# Nanobody contacts on a ubiquitin-like domain of *Streblomastix strix*

The target was a ubiquitin-like domain-containing protein from *Streblomastix strix*.

Target sequence: MKALNLGVKVNQRQTQFNLLVVQNMEVKYLRTRIAAQLDASPDQIYLTFQKKEVSDKNRDGQDNTLLDYNIRGNCWVQAQVVEAEGLKL

Starting nanobody, the first reference, numbered sequentially along the chain: QVQLQESGGGLVQAGGSLRLSCAASGSTSSITATGWYRQAPGKLRELVAAISSSGSTDYADSVKGRFTISRDNAKNTVYLQMNSLKAEDTAVYYCNALVIVGRRAYDYWGQGTQVTVSS

This is the structural model for those sequences.
Amino acid sequence: MKALNLGVKVNQRQTQFNLLVVQNMEVKYLRTRIAAQLDASPDQIYLTFQKKEVSDKNRDGQDNTLLDYNIRGNCWVQAQVVEAEGLKL
Amino acid sequence: QVQLQESGGGLVQAGGSLRLSCAASGSTSSITATGWYRQAPGKLRELVAAISSSGSTDYADSVKGRFTISRDNAKNTVYLQMNSLKAEDTAVYYCNALVIVGRRAYDYWGQGTQVTVSS
Repeated sequence: MKALNLGVKVNQRQTQFNLLVVQNMEVKYLRTRIAAQLDASPDQIYLTFQKKEVSDKNRDGQDNTLLDYNIRGNCWVQAQVVEAEGLKL
Repeated sequence: QVQLQESGGGLVQAGGSLRLSCAASGSTSSITATGWYRQAPGKLRELVAAISSSGSTDYADSVKGRFTISRDNAKNTVYLQMNSLKAEDTAVYYCNALVIVGRRAYDYWGQGTQVTVSS
């Protein structure tokens, strides 16, 4: 699996950073890594790609991967840090 | 499972060069990619350069043409050659190993090495 450079835009902070990813990795590991970068817990991170929520699991309860969302290198995902008590999961 | 040790940082004049080294030990055959990140005070840690197990490389736009990442498999060491250094390159540089097991991702980090570019 090829490692890719993924951009992350943090909408509230008007800042951005890049992470090394692979498409086969589960979304929950991306969320955890973004949370660590932002000094937040994973349950505070709301992710979207192309205006769609990027969720850890599909409606069948299976773990989603970056490939399931067609997230690839030189793309940008949007992150929002949701303050405590505001996160729906 | 993977331990990383950076070296090669220091003080250098603008326009100068440094070579950083990242020596890996432990389960090094499981590393999918190695990246160099940097963090200046008050800023987010940013990916600077990456090299995959297949040898593919990528760079942040801010360092393209000035920095080169390379790997010596016999020594389990990844290098970052930094040329034409600028004051804005001043940061702590961290080595990262990305390990993928199935669909799970794990990061391993070194302790960092300071690079200071003076004018």

Both the complexes and the effects described here were computed from predicted structures and judged at the modelled interface; none was measured.

## The V22 contact and the CDR2 edge

The first variant carried I100E, in CDR3 of the binder. It was predicted to bind more weakly than the starting nanobody, which remained the reference. I100 had packed against V22 of the target, and E100 still lay against it. Elsewhere, the binder's D58 gained a hydrogen bond to target N5, while R103 lost both its packing and its salt bridge with target E26. The likely reason is polarity: a charged carboxylate is a poor match for the nonpolar side chain of V22.

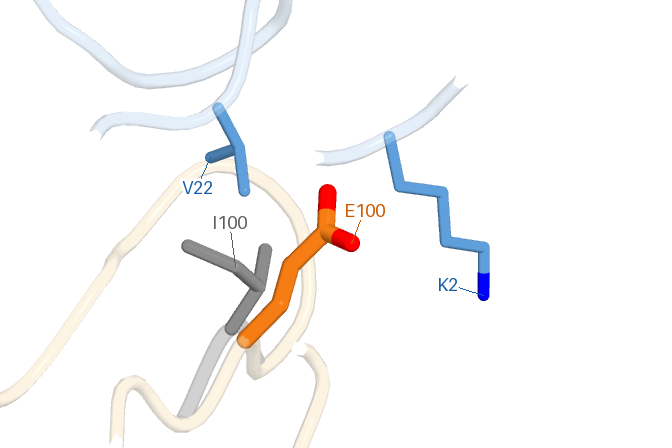
Close-up of the I100E edit near target residues K2 and V22, with the old side chain in gray, the new one in orange and the target's residues in blue. Here and below, any dashes link polar atoms that lie close in one sampled model; the text follows the consensus of the predictions, so the two can differ.

The next variant tested D58G, in CDR2. Predicted binding was again weaker, and the starting nanobody stayed the reference. D58 had made only slight contact with N5 of the target, and G58 made no lasting contact at all. Glycine has no side chain with which to interact, so the edit probably removed a polar partner for N5. Because the original contact was so light, this explanation is tentative.

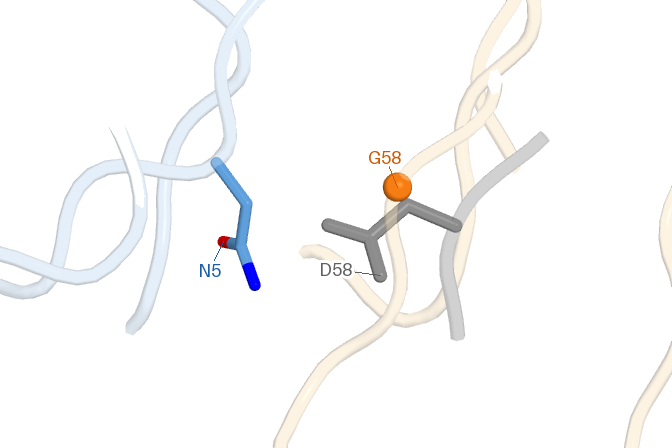
Close-up of the D58G edit near target residue N5.

## CDR3 position 98 and the CDR2 loop

L98F exchanged one nonpolar CDR3 side chain for a larger, aromatic one. Predicted affinity increased by a large margin, and the variant carrying F98 became the new reference. L98 had packed on target residues L20 and V21; F98 kept both contacts and added R33. The binder's D58 now formed a hydrogen bond to N5, and Y106 packed on Y29. There were losses too: A33 no longer packed on L20, Y37 lost its hydrogen bond to the backbone of L20, and the backbone of G102 lost its hydrogen bond to N24. The gain plausibly reflects the broader nonpolar surface that phenylalanine offered to the target's strand.

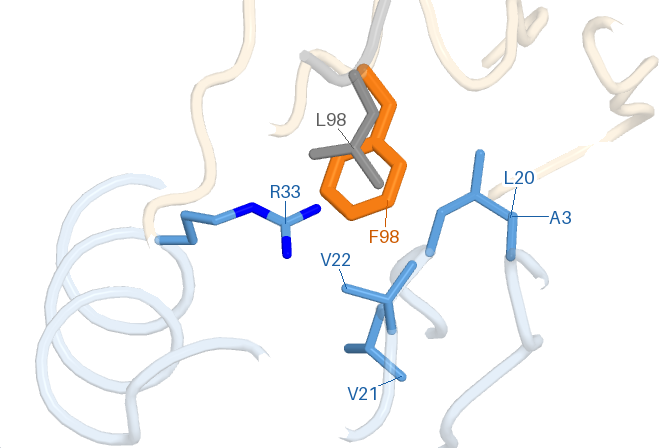
Close-up of the L98F edit near target residues A3, L20, V21, V22 and R33.

S54G, in CDR2, was then made on the F98 reference. The variant ranked about the same, and the reference was kept. Neither S54 nor G54 held a lasting contact with the target, which fits the absence of any clear effect. Small differences appeared at a distance: F98 also packed on target A3, while the framework residue L44 lost its contact with T15. These changes did not add up to a predicted advantage.

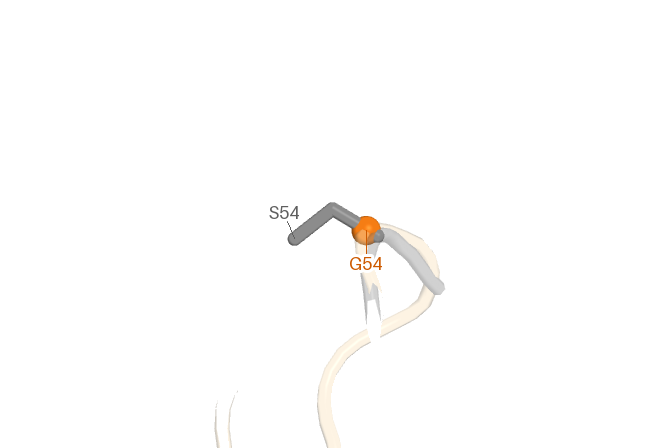
Close-up of the S54G edit, where no target residue is close enough to be drawn.

## The CDR3 flank facing Y29 and R33

D107E lengthened an acidic side chain near the end of CDR3 while preserving its charge. The edit was computed to be strongly unfavorable, so D107 stayed in the reference. D107 had packed on target R33 and formed a salt bridge with it. E107 retained both interactions and added packing and a hydrogen bond to Y29, so the local contacts do not explain the decline. Elsewhere, F98 lost R33, and L44 lost T15 and L38, even though A33, Y37 and L47 gained contacts with the strand residues L19 and L20. The extra length of glutamate may have been accommodated only at the expense of neighboring packing.

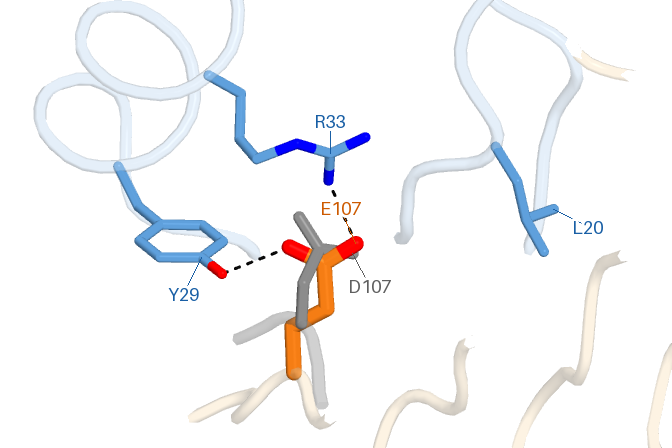
Close-up of the D107E edit near target residues L20, Y29 and R33, with the old binder laid onto the new pose.

A105L placed a much larger nonpolar side chain in CDR3. This variant ranked far worse, leaving the reference unchanged. A105 had packed on M25 of the target, whereas L105 packed on Y29 instead. The binder's T32, A33 and Y37 picked up contacts with M1, L20 and L19, respectively. Against that, L44 lost L38, D58 lost its hydrogen bond to N5, and I100 lost M1. The most economical inference is one of size: leucine seems too bulky for the space that alanine occupied.

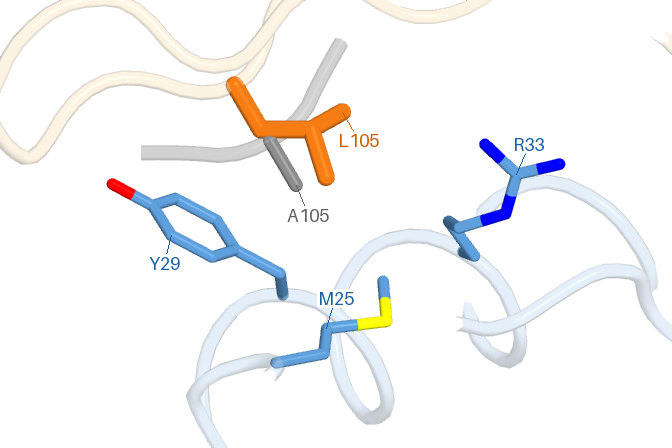
Close-up of the A105L edit near target residues M25, Y29 and R33, with the old binder laid onto the new pose.

## CDR3 beside N24 and E26

R103L replaced a long, positively charged CDR3 side chain with a nonpolar one. Predicted binding was weaker, and R103 was retained in the reference. Both residues packed on N24 and E26 of the target, and the backbone-to-backbone hydrogen bond with E26 survived the edit. What disappeared at this position was the salt bridge between R103 and E26; L44 also lost its contact with T15. Since leucine carries no charge to pair with the acidic E26, the missing salt bridge is the likeliest cause.

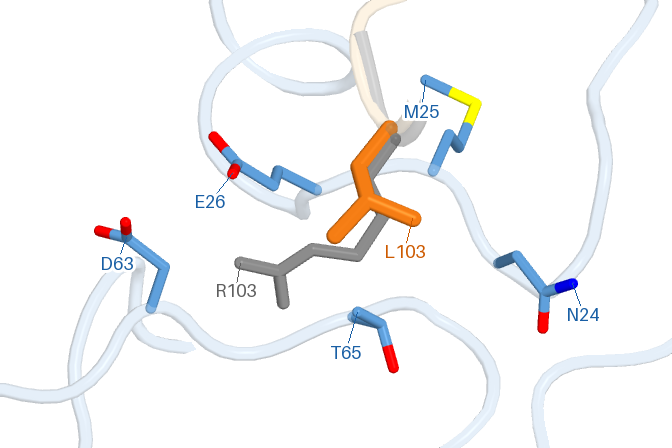
Close-up of the R103L edit near target residues N24, M25, E26, D63 and T65.

F98V returned to position 98 with a smaller, branched nonpolar side chain. Predicted affinity decreased sharply, and F98 remained in the reference. F98 had packed on L20, V21 and R33 of the target, but the model could not place V98 with confidence, so its contacts cannot be read reliably. Valine is both smaller than phenylalanine and not aromatic, and it probably could not cover the same surface.

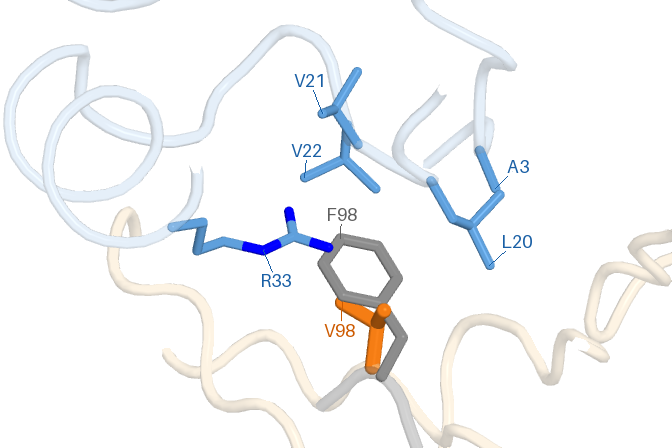
Close-up of the F98V edit near target residues A3, L20, V21, V22 and R33.

G102R introduced a long, positively charged side chain into CDR3. Its computed standing was about level with that of the reference, which was not replaced. G102 had come only marginally close to M1 and N24 of the target, and R102 did no better. The framework residue L44 lost its contact with T15. Arginine brought both length and charge, but apparently found no partner for either, which is consistent with the flat result.

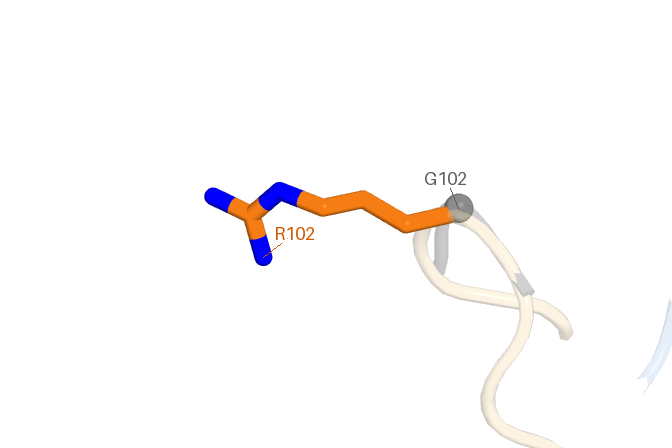
Close-up of the G102R edit, where no target residue is close enough to be drawn.

## CDR3 positions 105 and 98

A105S made a small change in size but added a polar hydroxyl group. Even so, the variant was predicted to bind much more weakly, and the reference kept A105. Both alanine and serine packed on M25 of the target. L44 gained a contact with Q37, and the backbone of G102 gained a hydrogen bond to N24, while Y106 lost its packing on Y29. The added polarity may suit the nonpolar side chain of M25 poorly, but the contacts do not explain so large a drop.

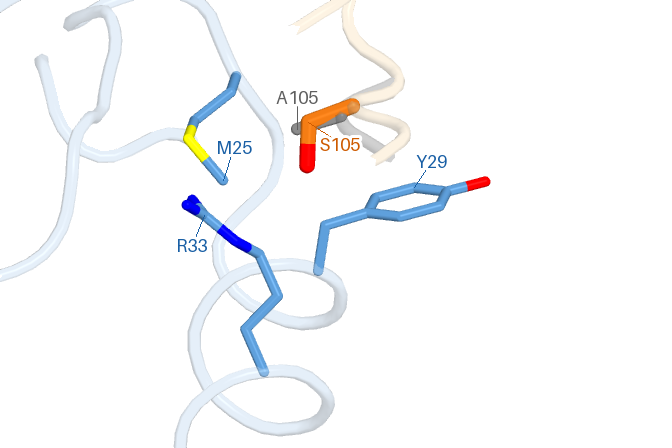
Close-up of the A105S edit near target residues M25, Y29 and R33.

F98W kept an aromatic side chain at position 98 but made it larger. The edit was computed to be highly unfavorable, and F98 again stayed in the reference. W98 preserved the packing on target residues L20 and R33, added M25, and formed a hydrogen bond to the backbone of L20. It lost V21, however. The binder's Y37 gained a hydrogen bond to R33, while L44 lost T15 and L38. Tryptophan's extra bulk may have disturbed the surrounding fit, so that its new contacts came at too high a cost.

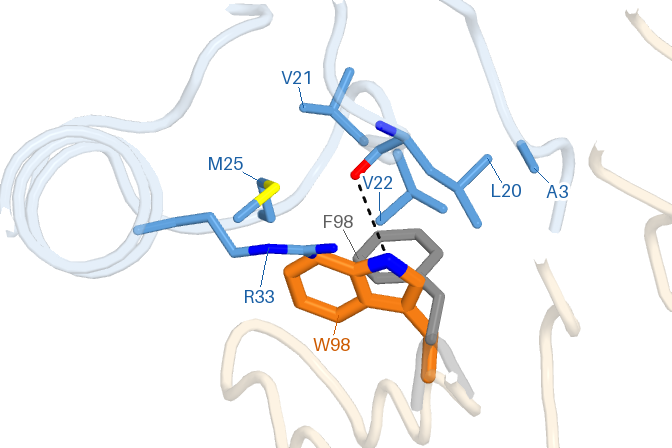
Close-up of the F98W edit near target residues A3, L20, V21, V22, M25 and R33.

A105V tested a branched nonpolar side chain, intermediate in size between alanine and leucine. It ranked far worse, and A105 was kept. V105 packed on M25, as alanine had, and also reached Y29 and R33 of the target. At the same time, the binder's R103 gained T65 but lost its packing on N24 and its salt bridge with E26, and L44 lost T15. The additional bulk at position 105 may therefore have displaced more valuable interactions nearby.

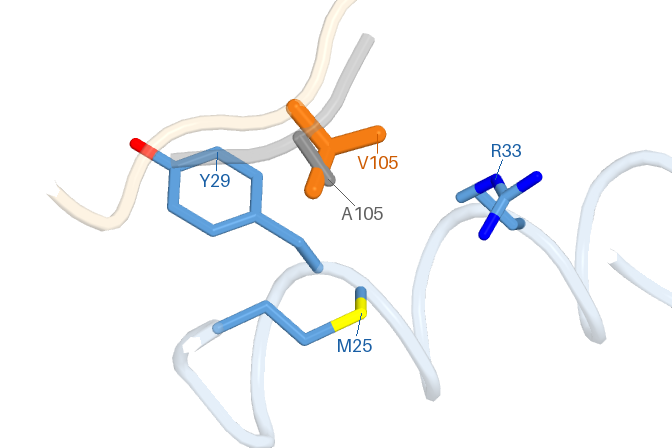
Close-up of the A105V edit near target residues M25, Y29 and R33.

F98T put a small, partly polar side chain where phenylalanine had been. Predicted binding was much weaker, and the reference did not change. F98 had packed on target residues L20, V21 and R33, but the position of T98 was too uncertain in the model for any contact to be assigned. Threonine offers little nonpolar surface compared with phenylalanine, a plausible reason for the decline.

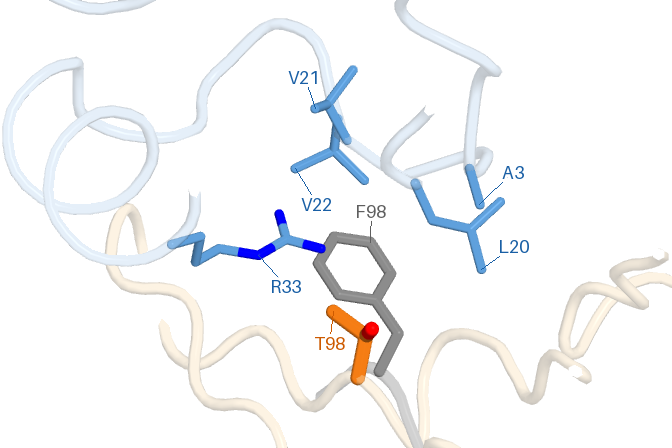
Close-up of the F98T edit near target residues A3, L20, V21, V22 and R33.

F98I substituted a nonpolar side chain that is branched rather than aromatic. A large decrease in predicted affinity followed, and F98 was carried forward. I98 still packed on L20 of the target and gained M25, but lost V21 and R33. The binder's T32, A33 and Y37 gained contacts with M1, L20 and L19, respectively; L44 lost L38, D58 lost its hydrogen bond to N5, and R103 lost N24. Isoleucine is nonpolar, yet it lacks the broad aromatic face of phenylalanine, which may be why it could not hold the same set of contacts.

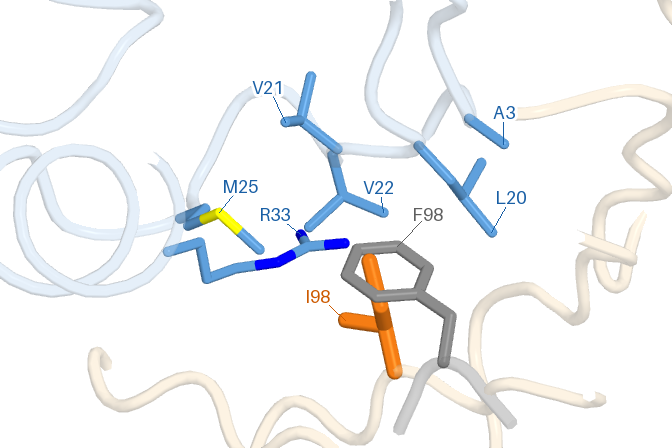
Close-up of the F98I edit near target residues A3, L20, V21, V22, M25 and R33.

## The end of CDR3 near R33 and Y29

D107N removed the negative charge at position 107 with little change in size. The variant was predicted to bind more tightly and became the new reference, now carrying both F98 and N107. The gain is surprising from the local contacts alone: D107 had packed on target R33 and formed a salt bridge with it, whereas N107 only grazed that residue. Elsewhere, F98 gained A3 but lost R33, the backbone of G102 gained a hydrogen bond to N24, and A105 added packing on Y29 as Y106 lost it. Those rearrangements may have outweighed the missing salt bridge, though the contacts do not prove it.

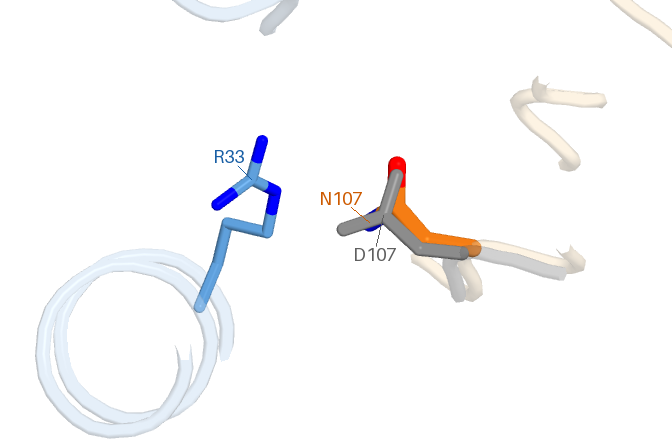
Close-up of the D107N edit near target residue R33.

N107F exchanged the small, polar asparagine for a large aromatic residue. It ranked far worse than the new reference, which kept N107. F107 packed on target R33, where N107 had made only slight contact, and F98 also gained V22. The contacts therefore do not account for the loss. One possibility is that a bulky nonpolar ring is poorly tolerated at this position, whatever it gains against R33.

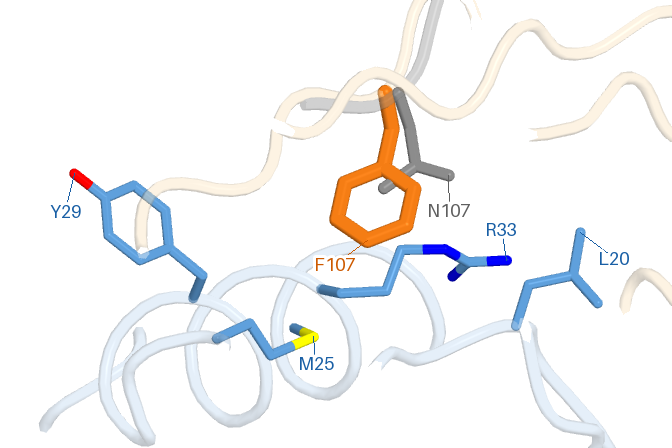
Close-up of the N107F edit near target residues L20, M25, Y29 and R33.

R104P replaced a long, charged CDR3 side chain with a compact ring. Predicted affinity fell steeply, and R104 stayed in the reference. R104 had packed on Y29 of the target; P104 could not be positioned confidently, so no replacement contact can be claimed. Proline is much shorter than arginine and probably could not supply the same packing against Y29.

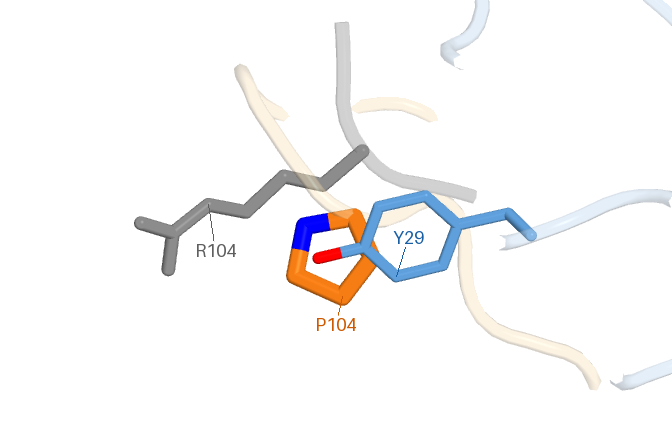
Close-up of the R104P edit near target residue Y29, with the variant laid onto the earlier design's pose.

## The assembled interface

The overall best design was the reference carrying L98F and D107N, and it ranked far better than the starting nanobody.

Final nanobody: QVQLQESGGGLVQAGGSLRLSCAASGSTSSITATGWYRQAPGKLRELVAAISSSGSTDYADSVKGRFTISRDNAKNTVYLQMNSLKAEDTAVYYCNAFVIVGRRAYNYWGQGTQVTVSS

In its confidently modelled interface, F98 packed on A3, L20 and V21 of the target, and I100 packed on V22. R103 combined a salt bridge with E26 and a hydrogen bond to the backbone of D63, while R104 and A105 lay against Y29. D58 formed a hydrogen bond to N5. Framework residues L44 and L47 added nonpolar packing around F17, L20 and L38.

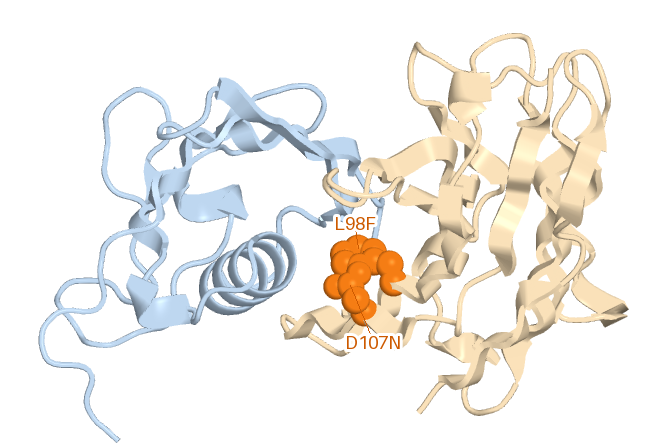
The whole final complex, with the target in pale blue, the binder in pale orange and the side chains that differ from the start shown as orange spheres.

## What this target wants from a binder

The predictions favor a nonpolar CDR3 core against the target's strand, centered on position 98. Phenylalanine was preferred there to leucine, valine, isoleucine, threonine and tryptophan, which points to an aromatic side chain of limited size. At position 100, a nonpolar residue beside V22 was favored over glutamate, the only alternative tried.

Position 105 called for alanine. Serine, valine and leucine were all strongly disfavored, even when they kept or added contacts, so both added bulk and added polarity are best avoided. Position 107 favored asparagine over aspartate, and neither the longer glutamate nor the bulky phenylalanine was tolerated. A salt bridge with R33 was thus no guarantee of better predicted binding.

Charge did appear useful at position 103, where arginine could pair with E26 and leucine could not. Arginine was also favored at position 104, against Y29, although only proline was tested. In CDR2, aspartate at position 58 was preferred to glycine, probably for its polar contact with N5. Positions 54 and 102 were permissive to the single edits tried, and neither offered an evident route to improvement. The framework contacts through L44 and L47 were never edited, so their importance remains an inference from the modelled structure.